# Side-chain substitutions in a minibinder against an Xcc1710-like domain

A phenylalanine in a loop, just ahead of two prolines, marks the site on this bacterial Xcc1710-like domain-containing protein. Around it lie helices and strands that mix hydrophobic and charged side chains. The binder was an 81-residue minibinder with three helices. All structures and effects described here came from computation, not from experiment.

Target sequence: MKFAEDNNKDQYQITAYDDDSVHVNDKAFNKGFIVMPKHFIHDWQPQHYADLHVTDLDILFNLKPSVILLGTGAKQIFPPKEIYLAFVKSGIGFEIMDTQAACRTFNILMSEDRNVAAAMFIS

Starting binder: GRSYEELTPEEQKLRDGVLKRIELRKEFREKVPKLPKKKQEEKLDQLYELEKKIFEDAVKEGLGPGDIPVSELIAFIKSIQ

Computed backbone of the complex, before any changes:
């Protein structure tokens, strides 16, 4: 008997969340991060949503996700024009939502085996 | 998920707004690259202002994309790829 520990053990999952933090594989994070099924960037330069700059997005786009969720923190905040246009020009499907909604959506897309990337800000 | 008629008026407005944003991005991907570069920048500016307004109008109602049924959100996300 073999448990399915190979791929499931290597995937990143959002395991809990509240207004102060998001847990990735049971570890709490409270600053900007990028998570995908097979990649986790917890030392992403922008720590807060207001700190996000166009050049910070290159690492996200270079991972070539099939869809991007932008979690804007506790409130739904439409990005500045230059950030929005970078997402459009990338050609990658994306949506902007508060971070708790992004957590729920990420988990559902993961359960459907999508190569989703979530760029999450807590504040 | 729920049928359109089962949604509250606020949920219907959110869903319609999300679908409109999908439609705008689809038109951008299919038509705008065929235009001269100056015209492309004008269309990008117009897309930003329209999407921002649709998004912010929904936020005034206390709603965002995460408040629509998950199956419809997934269909939306797939459609903009």
């Amino acid at each position: 008997m073999k448990f399915a520990e190979d791929n499931n053990k290597d995937q990143y999952q959002i395991t809990a969340y509240d207004d102060d933090s998001v847990h990735v594989n049971d570890k709490a994070f409270n600053k900007g991060f990028i998570v995908m099924p097979k990649h986790f960037i917890h030392d992403w330069q922008p720590q807060h949503y207001a700190d996000l700059h166009v050049t910070d997005l290159d690492i996200l786009f270079n991972l070539k996700p099939s869809v991007i969720l932008l979690g804007t923190g506790a409130k739904q905040i439409f990005p500045p024009k230059e950030i929005y246009l970078a997402f459009v020009k990338s050609g990658i499907g994306f949506e902007i939502m508060d971070t708790q909604a992004a957590c729920r959506t990420f988990n559902i897309l993961m359960s459907e085996d999508r190569n989703v990337a979530a760029a999450m800000f807590i504040s | 998920g729920r049928s359109y008629e089962e949604l509250t008026p606020e949920e219907q407005k959110l869903r319609d707004g999300v679908l409109k944003r999908i439609e705008l991005r689809k038109e951008f991907r299919e038509k705008v690259p065929k235009l001269p570069k100056k015209k492309q920048e004008e269309k990008l500016d117009q897309l930003y202002e329209l999407e921002k307004k649709i998004f912010e109008d929904a936020v005034k109602e206390g709603l965002g994309p995460g408040d629509i049924p998950v199956s419809e959100l997934i269909a939306f996300i797939k459609s903009i790829q």

Each mutant was made from the running best, initially the starting binder, and compared with it.

## Leu19Met/Leu47Val

Leu19Met/Leu47Val appeared to improve predicted binding. Binder position 19, in helix 1, made no steady contact with either side chain. In helix 2, Leu47 had rested against target Tyr84 and Val88, whereas the shorter valine only grazed Tyr84. Elsewhere, binder Arg25 gained a salt bridge to target Glu95, and the backbone of binder Leu63 gained a hydrogen bond to target Gln76. The benefit may have been indirect, and neither substitution could be credited alone. This mutant became the running best.

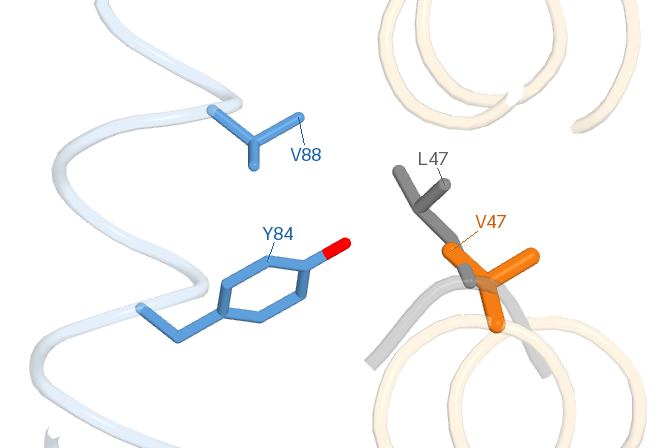
Leu47Val near target Tyr84 and Val88, with the old side chain gray, the new one orange and target residues blue. Each close-up shows one of several predicted models, with close polar atoms joined by dashes; the discussion ignores those that don't recur across predictions.

## Arg21Ala

The Arg21Ala form of the binder was predicted to grip the target far less tightly. Arg21, in helix 1, had formed a salt bridge with target Glu95, which alanine could not replace. The binder shifted and lost contacts with target Gln76 too, suggesting that the charge pair helped hold it in position. Arg21 stayed.

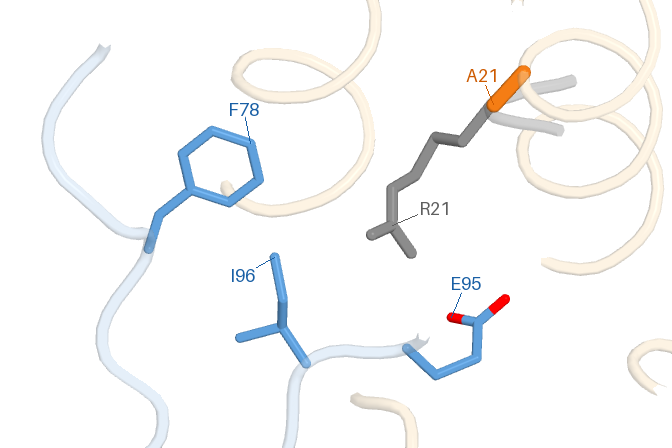
Arg21Ala with target Phe78, Glu95 and Ile96.

## Tyr48Asn

Following Tyr48Asn, the target was expected to be bound worse than by the running best. Tyr48, in helix 2, had nestled among target Phe78, Pro80, Lys81 and Tyr84 and hydrogen-bonded to the backbone there. Asparagine reached only Lys81 and Tyr84, probably being too short to span this surface. Tyr48 was retained.

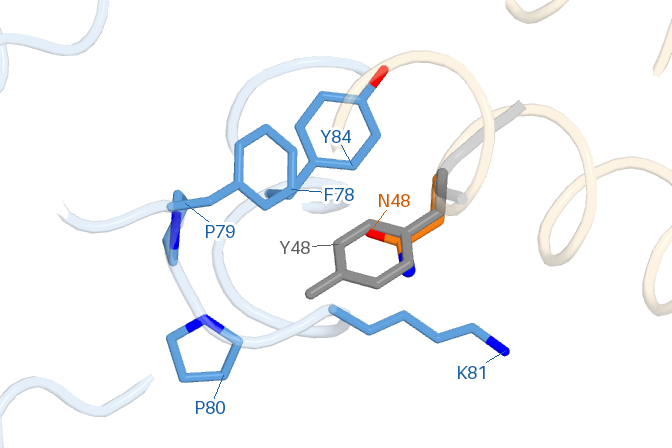
Tyr48Asn with target Phe78, Pro79, Pro80, Lys81 and Tyr84.

## Lys52Leu/Leu63Phe

Lys52Leu/Leu63Phe appeared to impair predicted binding severely. Leucine at helix 2 position 52 lay against target Phe78, as lysine had. In the following loop, Phe63 only brushed target Gln76 and lacked the backbone hydrogen bond of Leu63, while binder Glu51 lost touch with target Phe78. The blame could not be divided, and both substitutions were dropped.

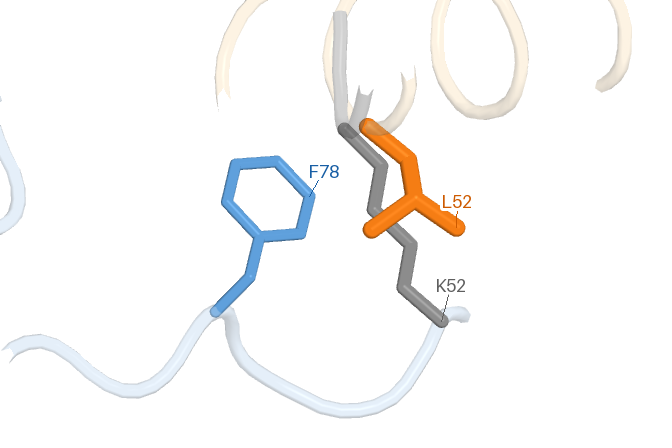
Lys52Leu beside target Phe78.

## Arg29Tyr/Pro65Glu

The Arg29Tyr/Pro65Glu form gripped the target less tightly in the model. Tyr29, in helix 1, settled against target Gly91, which arginine had only skimmed. Loop residue Pro65 had leaned on target Glu95, but glutamate left it and hardly reached target Gln76, and the binder shifted. A loosened loop or repulsion between the glutamates may have contributed. Neither substitution was kept.

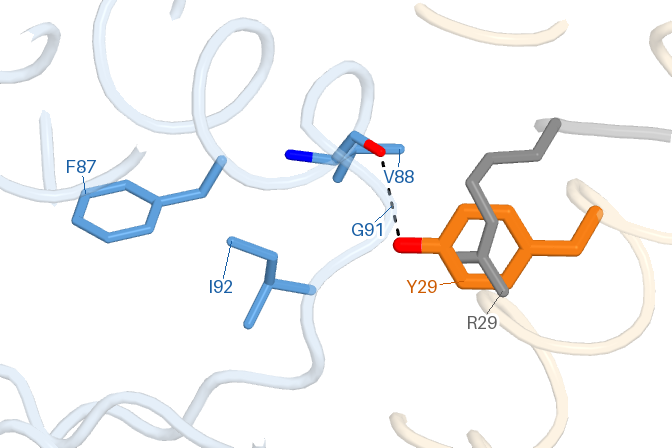
Arg29Tyr with target Phe87, Val88, Gly91 and Ile92.

## Arg29Met

Following Arg29Met, the target was predicted to be bound about as well as by the running best. Methionine made a hydrophobic contact with target Val88, where arginine had been marginal. That contact brought no evident advantage, so Arg29 remained.

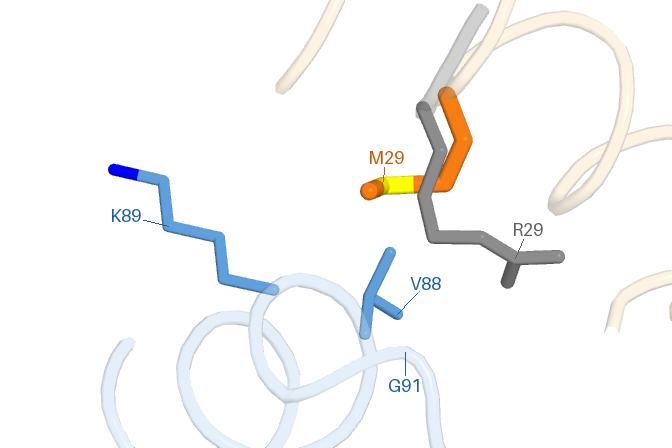
Arg29Met with target Val88, Lys89 and Gly91.

## Val18Ile

Val18Ile appeared to have no effect on predicted binding. Val18, in helix 1, had just reached target Glu95, and isoleucine had no steady partner. With so little contact at stake, an extra carbon presumably mattered little. The running best was unchanged.

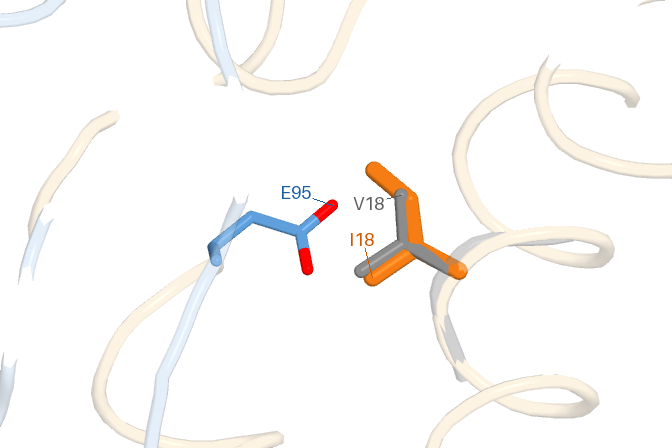
Val18Ile near target Glu95.

## Phe28Trp

The Phe28Trp form was predicted to hold the target less tightly. Phe28, in helix 1, had covered target Leu85 and Val88. Tryptophan kept Val88 but traded Leu85 for Lys89, so the larger ring may have fitted this hydrophobic patch poorly. The hydrogen bond from binder Leu63 to target Gln76 also disappeared. Phe28 stayed.

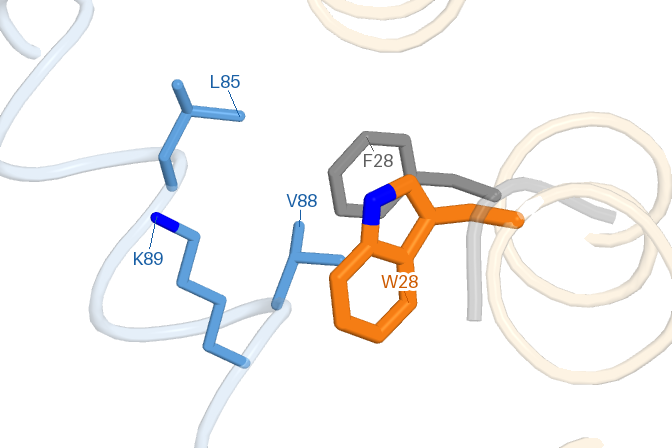
Phe28Trp with target Leu85, Val88 and Lys89.

## Lys78Glu

Following Lys78Glu, the target was expected to be bound better than by the running best. Binder Lys78, in helix 3, had placed a positive charge close to target Arg114. Glutamate turned that like-charge pairing into a salt bridge, the likely source of the gain. The substitution was carried forward.

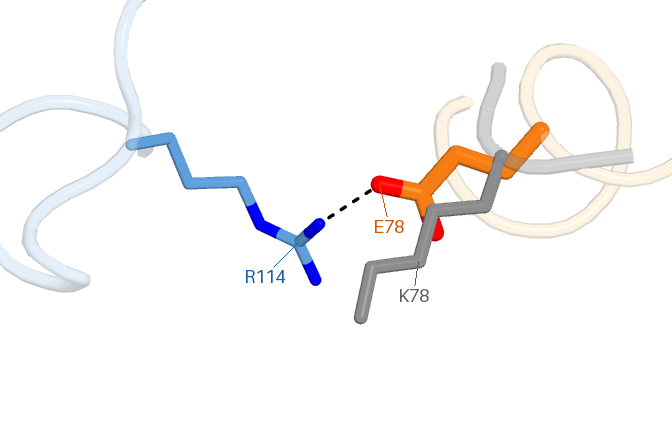
Lys78Glu facing target Arg114.

## Arg25Leu

Arg25Leu appeared to improve predicted binding greatly. Arg25, in helix 1, had lain against target Phe94, hydrogen-bonded to its backbone and paired with target Glu95. Leucine kept only the contact with Phe94, a natural partner for a hydrophobic side chain. The binder shifted, bringing its Leu7, Glu11 and Arg15 onto target Ile108, while Phe28 left target Leu85 and Leu63 lost its hydrogen bond. The new seating probably outweighed the lost polar bonds. This mutant became the running best.

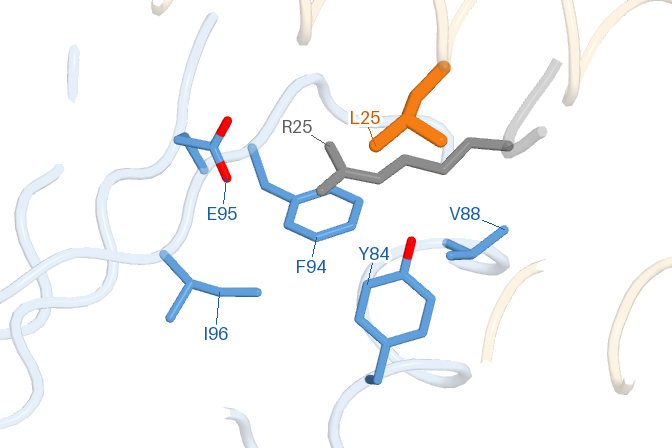
Arg25Leu with target Tyr84, Val88, Phe94, Glu95 and Ile96.

## Phe55Lys

The Phe55Lys form gripped the target about as tightly in the model. Phe55, in helix 2, had contacted target Gln76, Phe78 and Ile96. Lysine preserved these contacts and added a salt bridge to target Glu95 and hydrogen bonds with Gln76 and Ile96. The cost of taking a charge out of water may have offset the new bonds. Phe55 remained.

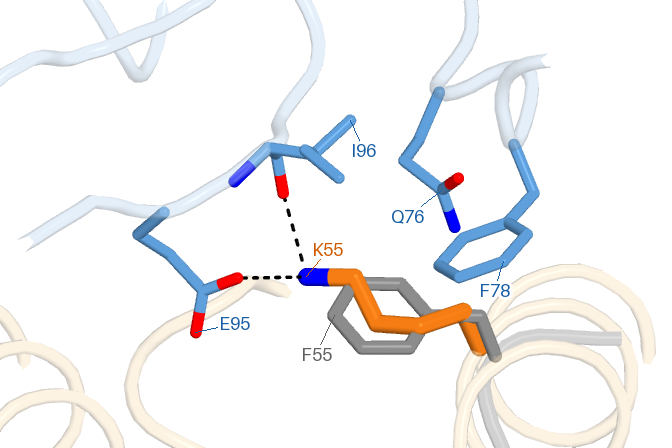
Phe55Lys with target Gln76, Phe78, Glu95 and Ile96.

## Arg2Val

Following Arg2Val, the target was predicted to be bound about as well as before. In the binder's N-terminal loop, both residues touched target Ser111 and formed a backbone-to-backbone hydrogen bond with it. Such a bond needs no particular side chain, which probably explained the tolerance. Valine was not adopted.

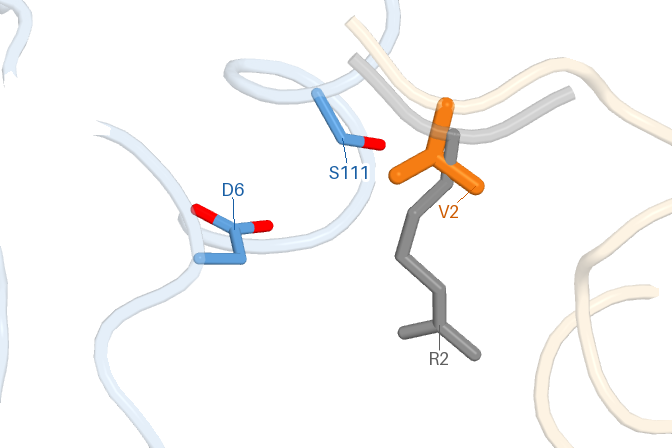
Arg2Val with target Asp6 and Ser111.

## Arg2Lys/Phe55Tyr

Arg2Lys/Phe55Tyr appeared to leave predicted binding essentially unchanged. Lys2 kept the backbone bond to target Ser111 but lost the packing against it. Tyr55 stayed on target Gln76 and Phe78 and left Ile96, hydrogen-bonding to Glu95 and, through its backbone, to Gln76. Binder Glu51 lost its hydrogen bond to target Tyr84, so gains and losses may have balanced. Neither substitution was kept.

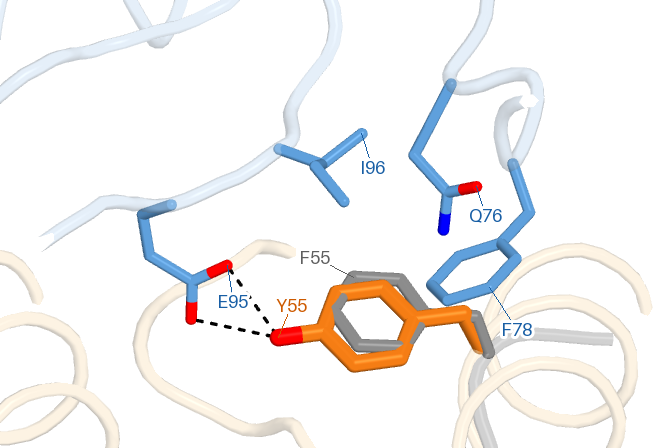
Phe55Tyr with target Gln76, Phe78, Glu95 and Ile96.

## Phe28Tyr/Lys52Asn

The Phe28Tyr/Lys52Asn form was predicted to grip the target far less tightly. Tyr28 moved from target Val88 to Lys89, Asn52 still touched target Phe78, and binder Val59 lost target Gln76. The drift toward Lys89 recalled the tryptophan mutant, although Asn52 could also have been responsible. Both were discarded.

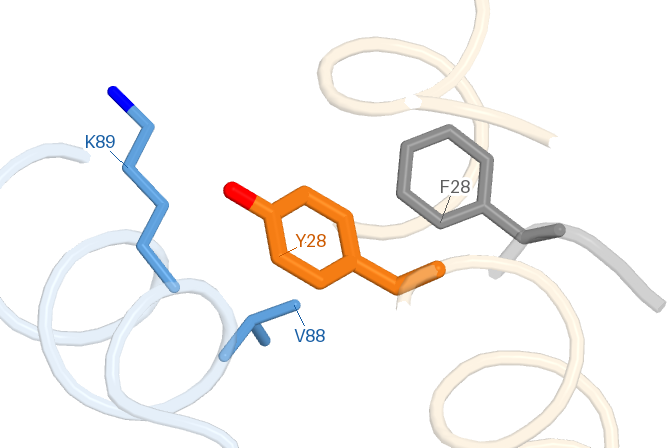
Phe28Tyr with target Val88 and Lys89, the old binder laid onto the new pose.

## Arg15Tyr

Following Arg15Tyr, the target was expected to be bound much worse than by the running best. Arg15, in helix 1, had lain on target Ile108 and formed a salt bridge with Glu112, despite the like charge of target Arg114 nearby. Tyrosine added contact with target Leu109 and a hydrogen bond to Arg114, but gave up the salt bridge. Binder Val18 and Met19 also lost target Met97 and Arg114, respectively. The charge pair and neighboring packing seemed to be worth more, and Arg15 stayed.

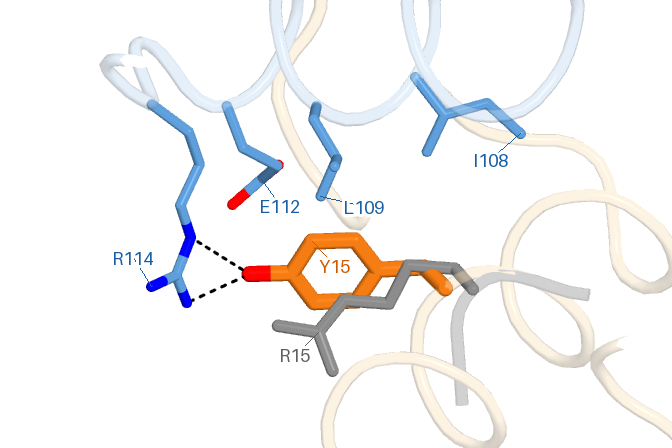
Arg15Tyr with target Ile108, Leu109, Glu112 and Arg114.

## Met19Arg

Met19Arg appeared to make little difference to predicted binding. Met19, by now resting against target Leu109 and Arg114, gave way to an arginine that paired with target Glu112. Packing and a salt bridge seemed roughly interchangeable here, and Met19 was retained.

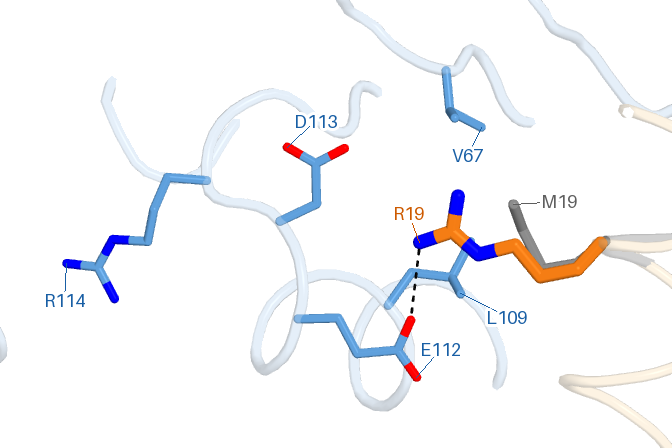
Met19Arg with target Val67, Leu109, Glu112, Asp113 and Arg114.

## Leu25Ile/Lys52Met

The Leu25Ile/Lys52Met form was predicted to grip the target about as tightly. Ile25 took over the contact with target Phe94, and Met52 that with target Phe78. Each still offered a nonpolar surface to an aromatic ring, which may explain the tie. The running best stood.

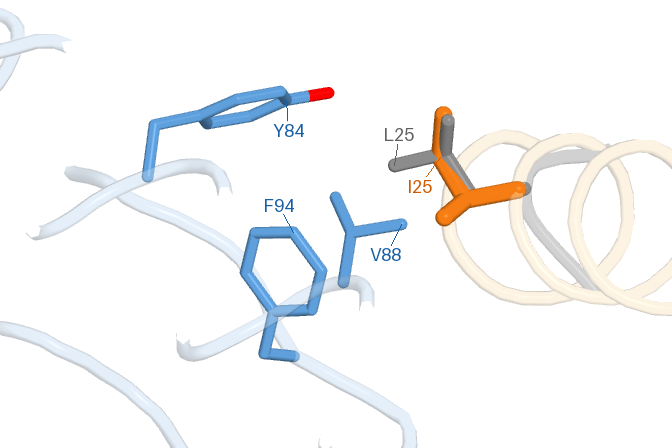
Leu25Ile with target Tyr84, Val88 and Phe94.

## Glu51Phe

Following Glu51Phe, the target was bound about as well in the model. At this helix 2 position, phenylalanine contacted target Phe78 and Tyr84 as glutamate had, but could not supply the hydrogen bond to Tyr84. Aromatic packing may have compensated. Glu51 remained.

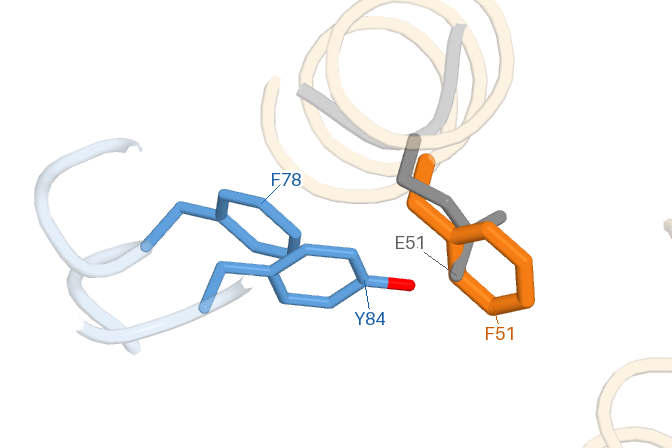
Glu51Phe with target Phe78 and Tyr84.

## What this target wants from a binder

The best design carried Leu19Met/Arg25Leu/Leu47Val/Lys78Glu. It was predicted to bind far better than the starting binder, with a confidently modelled interface.

Final binder: GRSYEELTPEEQKLRDGVMKRIELLKEFREKVPKLPKKKQEEKLDQVYELEKKIFEDAVKEGLGPGDIPVSELIAFIESIQ

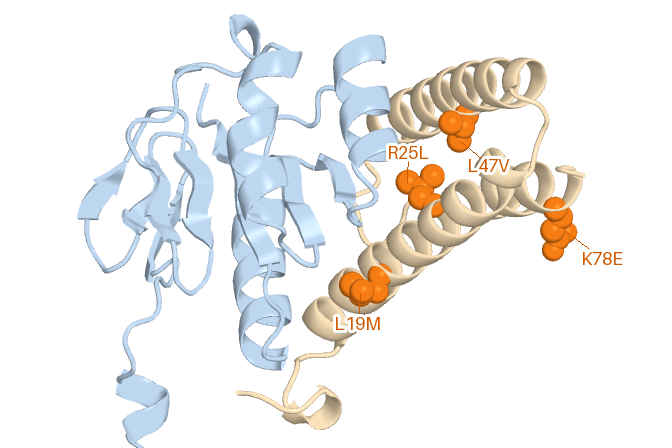
The final complex, with the target pale blue, the binder pale orange and side chains that differ from the start as orange spheres.

Along binder helix 1, the predictions favored arginines at positions 15 and 21, paired with target Glu112 and Glu95. They also favored a branched hydrophobic residue at 25 against target Phe94, and phenylalanine at 28 against target Val88. In helix 2, they favored tyrosine at 48, spanning the target surface from Phe78 to Tyr84. Glutamate was preferred to lysine at binder position 78, although its salt bridge to target Arg114 was not among the contacts of the final, shifted complex.

Binder positions 2, 18, 19, 29, 51 and 55 accepted alternatives with little predicted change, even where new bonds formed. The predictions argued against removing the salt bridges of Arg15 or Arg21, shortening Tyr48, enlarging Phe28 or placing lysine beside target Arg114. They also suggested caution at binder loop positions 63 and 65, though these were changed only alongside other substitutions.